The target is an esterase from Acinetobacter.

Target sequence: MSKNILFIHGFASVGQGLKSLQLQQMFDGQVLAPDLVHRPLQDVQTLSQLVAQHQIKTVIGSSLGGFYALLLALKYPINLILINPALQSPVTLQKYIGTVQRSDGQTFEWSEQQIAELSILLQNILLENLQKLDKSSVLVLLATRDEVLDYRIAAQLLQGANILLDEKADHRFADLQPYASLLQQWHQRP

Starting binder sequence: MRLAIIPNVDDEKIREQFAETFDSLMKEEEKEKGISKEEKEKYRKKIKKGEEVRFEIKEGEDFLR

In silico complex, binder last:
């Protein structure tokens, strides 16, 4: 089966985890779930290459991965599923400068250079072009009790998208089963 | 519980899936009598028409606006 769904994980996570396992079950193994290297310009280039090479139809982005998913939608005609997208990452990730451990135990360096790259991508690319986004092709799942991010920032910036607010969810949004049919039909859209 | 569904799609099949998602999310609230079957059906009908729905138990405030 062709892998035409791209899942982009969040900061310090990995591609193969509990969320991507649920998505693989929902989408019959059609999910491509790469590891970010947490070098933002390099990650954007790698993700763009994957979208083109695999004719990705749908991008699913969680937290920081939601930010990258939005950037891809400015260039490619893709359907978006955003889960607690992190749209202030240069601010919220400042405190992690140093050696960071991934959820699989591997480490990477997070520095002011990476923060500067995120700032450029957010301020000079995403925010300047957000009005051009076809918000009818964007589905956003927001946990109103998100303990990491202020969900209202994403709700406000993505006003006009298809938005679901869920008080029982948290930042991890670990249980996607109540949304399974919706996510499947979203991917199947013409 | 507080839940909002804010559609912006002109696709009846997708609106049906929004309604089914609302139903799935409300199963526990219906069991605990936080929403009646009649209230649930009223919200489902609005969602199928593409209307915005905001459900909350009367302890919270509107958190989107």
């Amino acid at each position: 089966m062709s892998k035409n769904i791209l899942f982009i994980h969040g900061f310090a996570s990995v591609g193969q985890g509990l969320k991507s396992l649920q998505l693989q079950q929902m989408f019959d193994g059609q999910v491509l779930a790469p590891d970010l290297v947490h070098r933002p310009l390099q990650d954007v280039q790698t993700l763009s290459q994957l979208v083109a090479q695999h004719q990705i139809k749908t991008v699913i982005g969680s937290s920081l991965g939601g930010f990258y998913a939005l950037l891809l939608a400015l260039k490619y005609p893709i359907n978006l599923i955003l889960i607690n997208p992190a749209l202030q990452s240069p601010v919220t990730l400042q405190k992690y400068i140093g050696t960071v451990q991934r959820s699989d135990g591997q480490t990477f360096e997070w520095s002011e250079q990476q923060i500067a790259e995120l700032s450029i991508l957010l301020q000079n690319i995403l925010l300047e072009n957000l009005q051009k986004l076809d918000k009818s092709s964007v589905l956003v799942l927001l946990a109103t009790r998100d303990e990491v991010l202020d969900y209202r920032i994403a709700a406000q910036l993505l006003q006009g998208a298809n938005i679901l607010l869920d008080e029982k969810a948290d930042h991890r949004f670990a249980d996607l089963q109540p949304y399974a049919s919706l996510l499947q039909q979203w991917h199947q859209r013409p | 519980m507080r839940l909002a569904i804010i559609p912006n799609v002109d696709d009846e099949k997708i609106r049906e899936q929004f309604a089914e998602t609302f139903d799935s999310l409300m199963k526990e609230e219906e069991k605990e009598k936080g929403i009646s079957k009649e209230e649930k059906e009223k919200y489902r009908k609005k969602i199928k028409k593409g209307e915005e729905v905001r459900f909350e138990i009367k302890e919270g405030e509107d958190f989107l606006r």

All structures here are computed, and the verdict on whether a change strengthens, weakens or maintains binding comes from calculation rather than experiment.

## Design 1

With M1F, L25I, E29K and F63V, the binder is predicted to bind much worse than the starting sequence, our baseline. No reliable complex emerges, so only the old contacts can guide us. In the binder's first helix, L25 rests against the target's P178 and Y179, and E29 forms a salt bridge with the target's K168. E29K would turn that attraction into repulsion, a plausible cost, though the other changes may contribute.

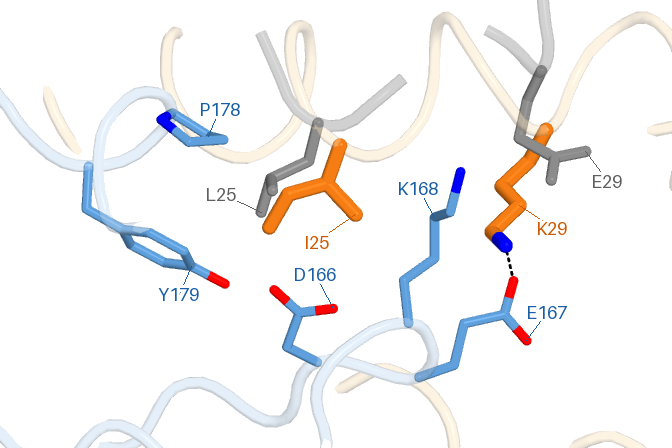
L25I and E29K near the target's K168, P178 and Y179, with old side chains gray, new ones orange and target residues blue. Here and below, any dashes link polar atoms that lie close in one sampled model; some don't hold up in repeat predictions, and the text doesn't count them.

## Design 2

The combination R2K, I6H, S36T and F63I is predicted to be very harmful. In the baseline, R2 and I6 lie in the binder's first strand and make backbone hydrogen bonds with the target's E167 and I163. Lysine and histidine could make those too, and S36 and F63 hardly engage the target, so the contacts do not explain why the placement becomes uncertain.

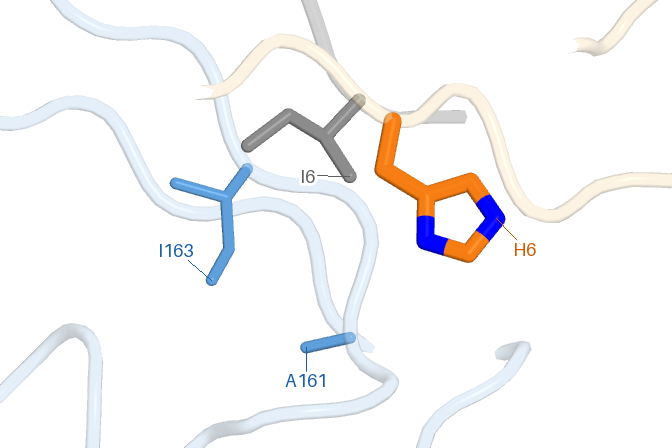
I6H beside the target's A161 and I163.

## Design 3

Q17E, F18I, T21I and K27P make the modelled interaction far weaker, leaving no trustworthy pose. F18, in the binder's first helix, normally sits among the target's L139, N162, L164 and L182. Isoleucine may fill this largely hydrophobic patch less well, but proline at 27 could also disrupt the helix, so the cause is open.

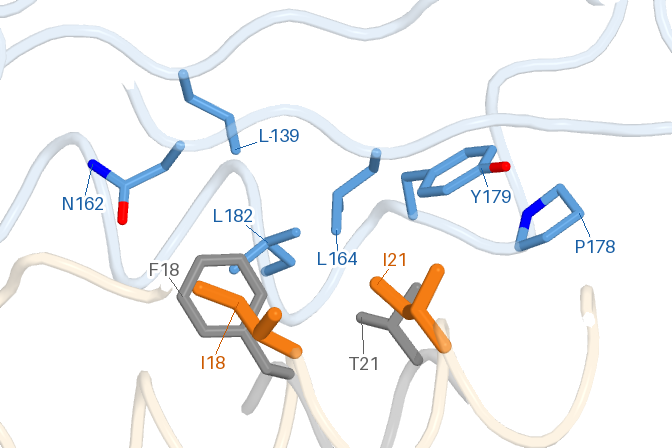
F18I and T21I by the target's L139, L164, Y179 and L182.

## Design 4

Pairing V9A with Q17L is predicted to give much worse binding. The binder's loop residue V9 only grazes the target's N162 and R189, while Q17 lies against the target's S181, L182 and Q185. Leucine may suit that partly polar surface poorly, but without a dependable structure this is conjecture.

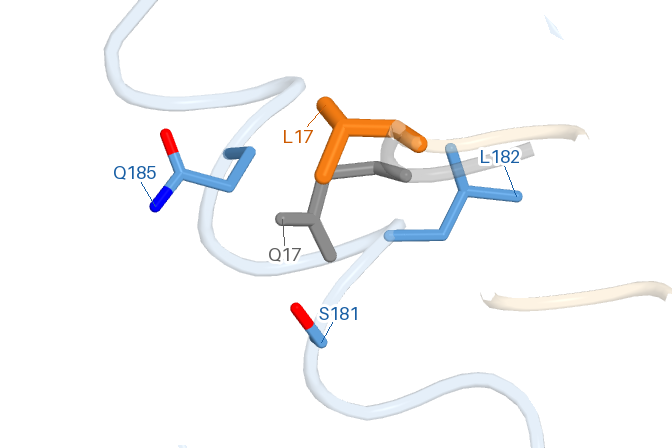
Q17L facing the target's S181, L182 and Q185.

## Design 5

A4V with I14V is predicted to be harmful. In the binder's strand, V4 keeps alanine's backbone hydrogen bond and contact with the target's L165. In its helix, the shorter V14 still reaches the target's W186 and R189 but loses Q185, while the binder's Q17 gains a hydrogen bond to the target's S181. These small shifts do not reveal which change is responsible.

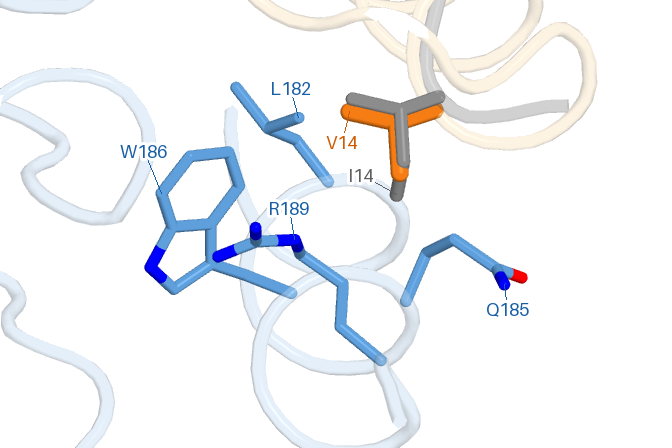
I14V next to the target's Q185, W186 and R189.

## Design 6

The modelled interaction gets much weaker with N8G and E29D, and the binder's position is unresolved. N8, in the loop after the strand, hydrogen-bonds to the backbone of the target's G160 and uses its own backbone to bond with N162. Glycine removes the side-chain amide and may loosen the loop. Aspartate at 29 keeps the charge but has less reach toward the target's K168.

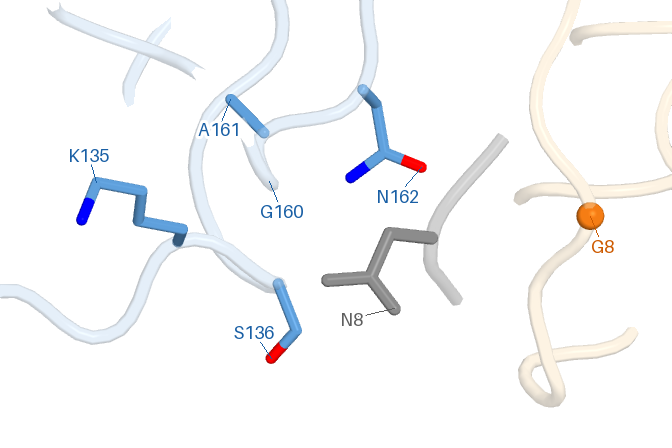
N8G overlaid on the baseline pose, near the target's G160 and N162.

## Design 7

I5F, P7L, V9E and S24D together are predicted to be very harmful. E9 gains a salt bridge to the target's R189, and F5 stays against L164. However, D24 loses serine's contact with the target's P178, and the binder's I6 no longer rests on the target's I163. A new salt bridge evidently need not rescue a design when packing slips elsewhere.

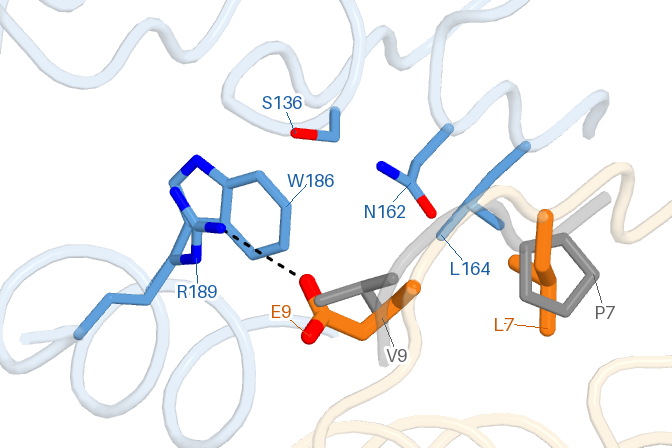
V9E and P7L near the target's N162, L164 and R189.

## Design 8

A binder carrying N8I and L25R is predicted to bind far worse. No convincing complex forms, and either change could be the reason. Isoleucine lacks the amide with which N8 bonds to the target's G160, while arginine brings a charge to where leucine met the rings of the target's P178 and Y179.

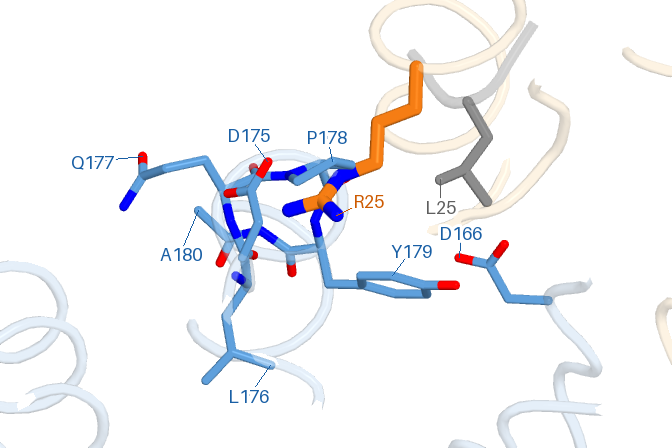
L25R overlaid on the baseline pose, by the target's D166, P178 and Y179.

## Design 9

I5L, P7I, I14V and L25D greatly weaken the modelled interaction, and the pose becomes unreliable. Aspartate seems a poor replacement for L25 against the target's P178 and Y179. Reshaping I5, which touches the target's L164, or removing the rigid P7 might also unsettle the end of the binder's strand.

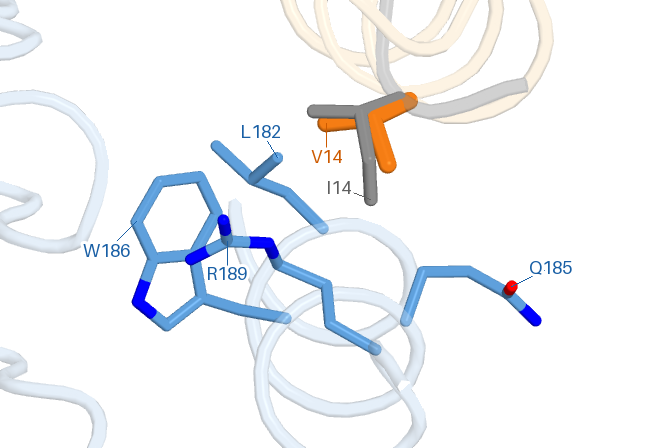
I14V overlaid on the baseline pose, near the target's Q185, W186 and R189.

## Design 10

V9T with S24A is predicted to be helpful. T9 still brushes the target's N162 but no longer R189, A24 keeps the contact with P178, and the binder's K13 now meets the target's Q185. Alanine favors helices and suits a nonpolar proline ring, while threonine may suit a loosely engaged loop position, though neither is tested alone. Both changes are carried into the new baseline.

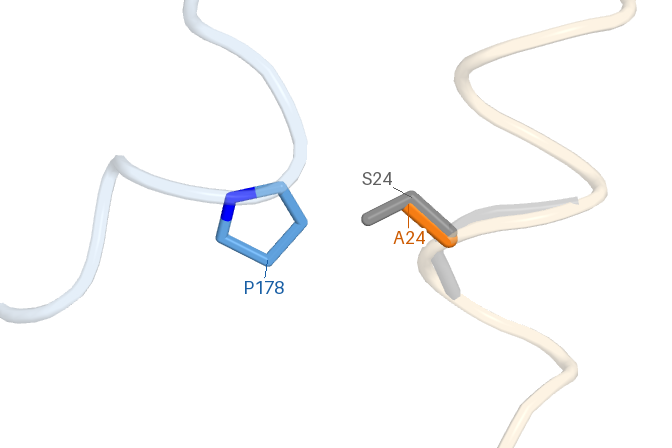
S24A beside the target's P178.

## Design 11

Adding I6K and F18V is predicted to be very harmful, and no credible pose remains. Valine is much smaller than F18 and would probably leave a gap by the target's L139, L164 and L182. Lysine at 6 also puts a charge beside the target's hydrophobic I163.

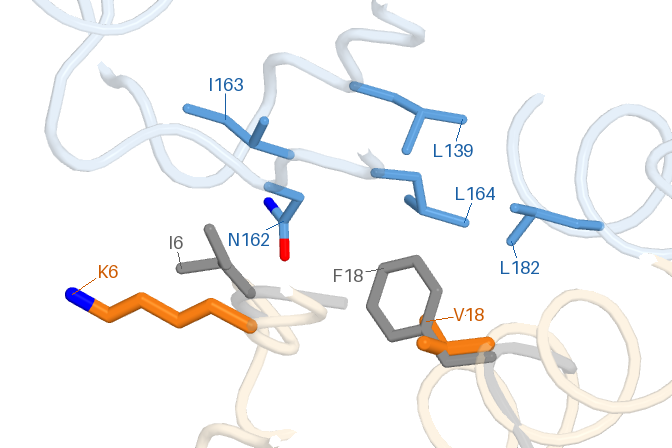
F18V and I6K overlaid on the baseline pose, near the target's L139, I163, L164 and L182.

## Design 12

With M1Y, N8Q, I14A and L25I, predicted binding is much worse and the arrangement uncertain. Glutamine retains N8's amide, but its extra length may spoil the bond to the target's G160. Alanine gives up much of the surface that I14 offers the target's W186. M1 and L25, against the target's L165 and P178 respectively, change shape too.

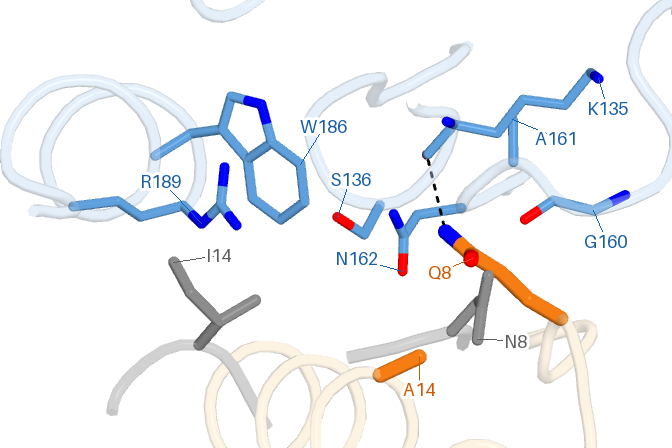
N8Q and I14A near the target's G160, N162, W186 and R189.

## Design 13

D11L and F18S make the modelled interaction far weaker, with no dependable complex. The binder's loop residue D11 only skims the target's R189, which makes F18S the likelier cause. Small, polar serine can hardly replace an aromatic ring among the target's leucines.

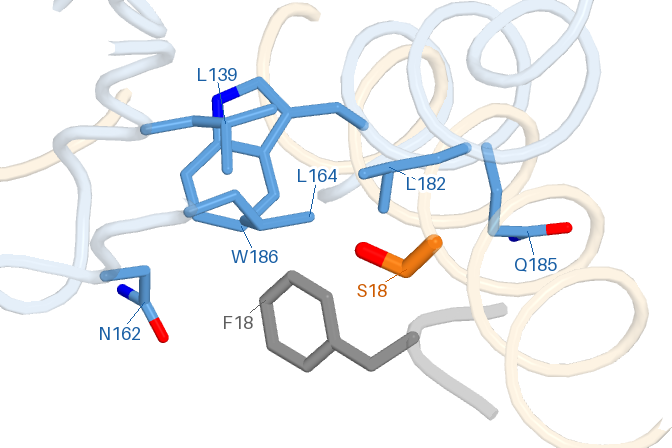
F18S overlaid on the baseline pose, among the target's L139, L164 and L182.

## Design 14

The set M1L, A4T, I5V and P7D is predicted to bind much worse. All lie in or beside the binder's first strand, where A4 pairs with the target's L165 and I5 contacts L164. Threonine and valine generally suit strands, so the loss of a clear pose may reflect side-chain fit or the replacement of P7.

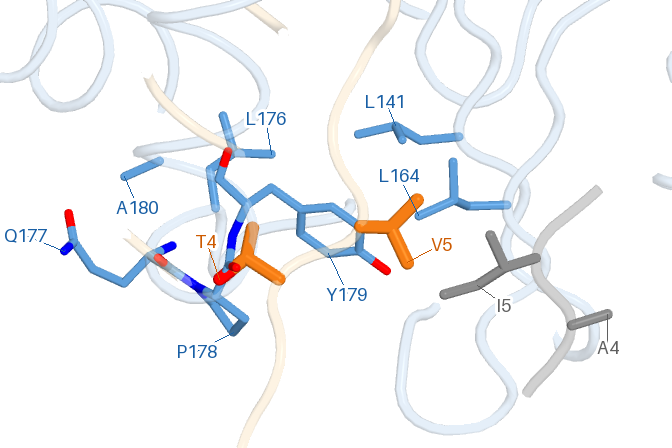
A4T and I5V overlaid on the baseline pose, near the target's L164 and Y179.

## Design 15

I6H with Q17G is predicted to be harmless, performing about as well as the baseline. H6 keeps the backbone bond to the target's I163 but loses the packing there, suggesting that the backbone matters more. G17 gives up glutamine's hydrogen bond to the target's S181 and most of its contact, but the binder's E20 now bonds to S181, perhaps compensating. Neither change is kept.

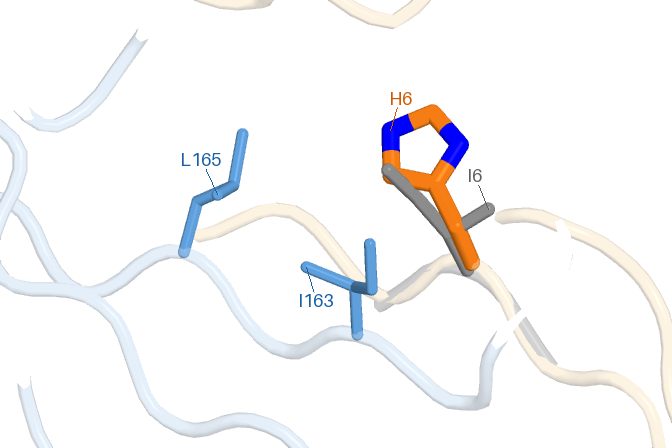
I6H beside the target's I163 and L165.

## Design 16

M1L, N8L, Q17K and R65H are predicted to be very harmful, leaving the binder without a settled placement. Since the previous design tolerates losing Q17's hydrogen bond, that loss alone is an unlikely explanation, though lysine may bring its own problems. Leucine at 8 cannot reproduce asparagine's side-chain bond to the target's G160.

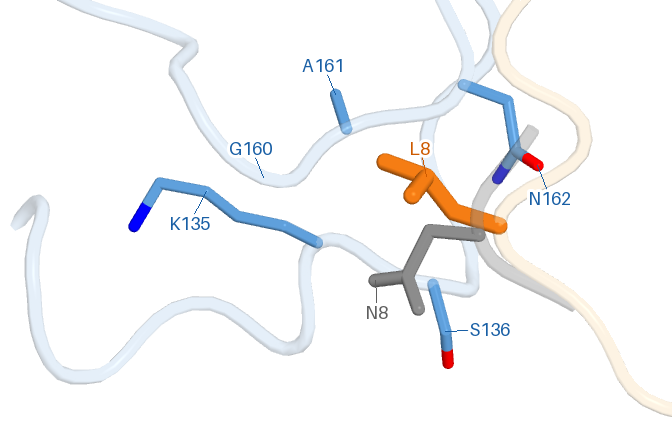
N8L overlaid on the baseline pose, near the target's S136, G160 and N162.

## Design 17

With R2K, I14V, Q17G and E20A, the modelled interaction gets stronger. K2 preserves the hydrogen bonds to the target's E167 and also lies against it, while V14 retains Q185, W186 and R189. G17 and A20 only lightly meet the target around S181. The binder's L3 and T21 gain contact with the target's L164, and N8 with S136, although L25 loses Y179.

Smaller side chains may let the helix settle differently, but no single change can take the credit. R2K and I14V both appear in earlier designs predicted to bind worse, which shows how risky it is to judge a change from a combination. All four are kept.

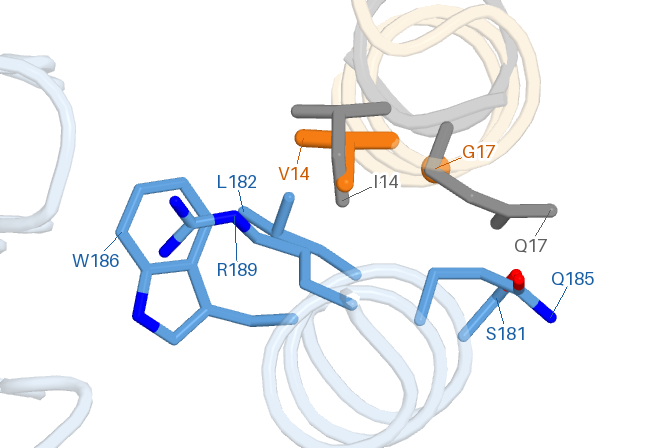
I14V and Q17G near the target's S181, L182, Q185 and W186.

## The resulting binder

Design 17 is the best overall, with a confidently modelled interface and better predicted binding than the start. It carries R2K, V9T, I14V, Q17G, E20A and S24A.

Final sequence: MKLAIIPNTDDEKVREGFAATFDALMKEEEKEKGISKEEKEKYRKKIKKGEEVRFEIKEGEDFLR

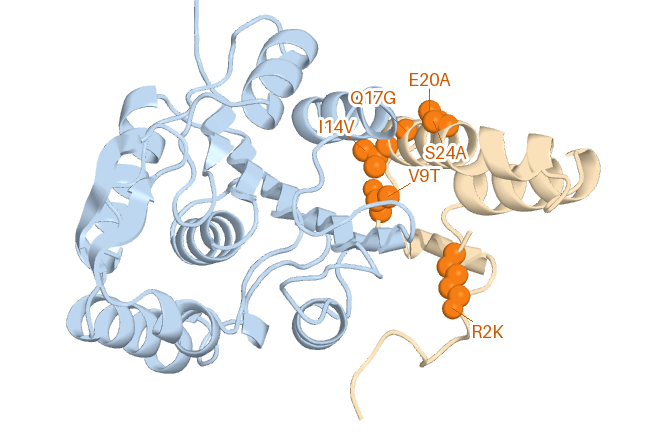
The whole final complex, with the target pale blue, the binder pale orange and side chains that differ from the start as orange spheres.

The predictions favor a binder strand whose positions 2, 4 and 6 pair through the backbone with the target's E167, L165 and I163, with hydrophobic residues at 3 and 5 against L164. After the strand, they favor asparagine at 8, bonding to the target's G160 and N162.

Along the binder's helix, they favor a large hydrophobic ring at 18 for the target's L139, L164 and L182, isoleucine or valine at 14 for W186, and threonine at 21 for Y179 and the backbone of P178. Alanine at 24 and leucine at 25 cover the target's P178, and small residues are accepted at 17 and 20. The binder's tail, D62 to L64, adds contact with the target's helix around R152 and Q156.

The main things to avoid are replacing N8, shrinking F18 and placing charge at 24 or 25. Every design doing so is predicted to bind much worse, though always alongside other changes, so these warnings remain inferences.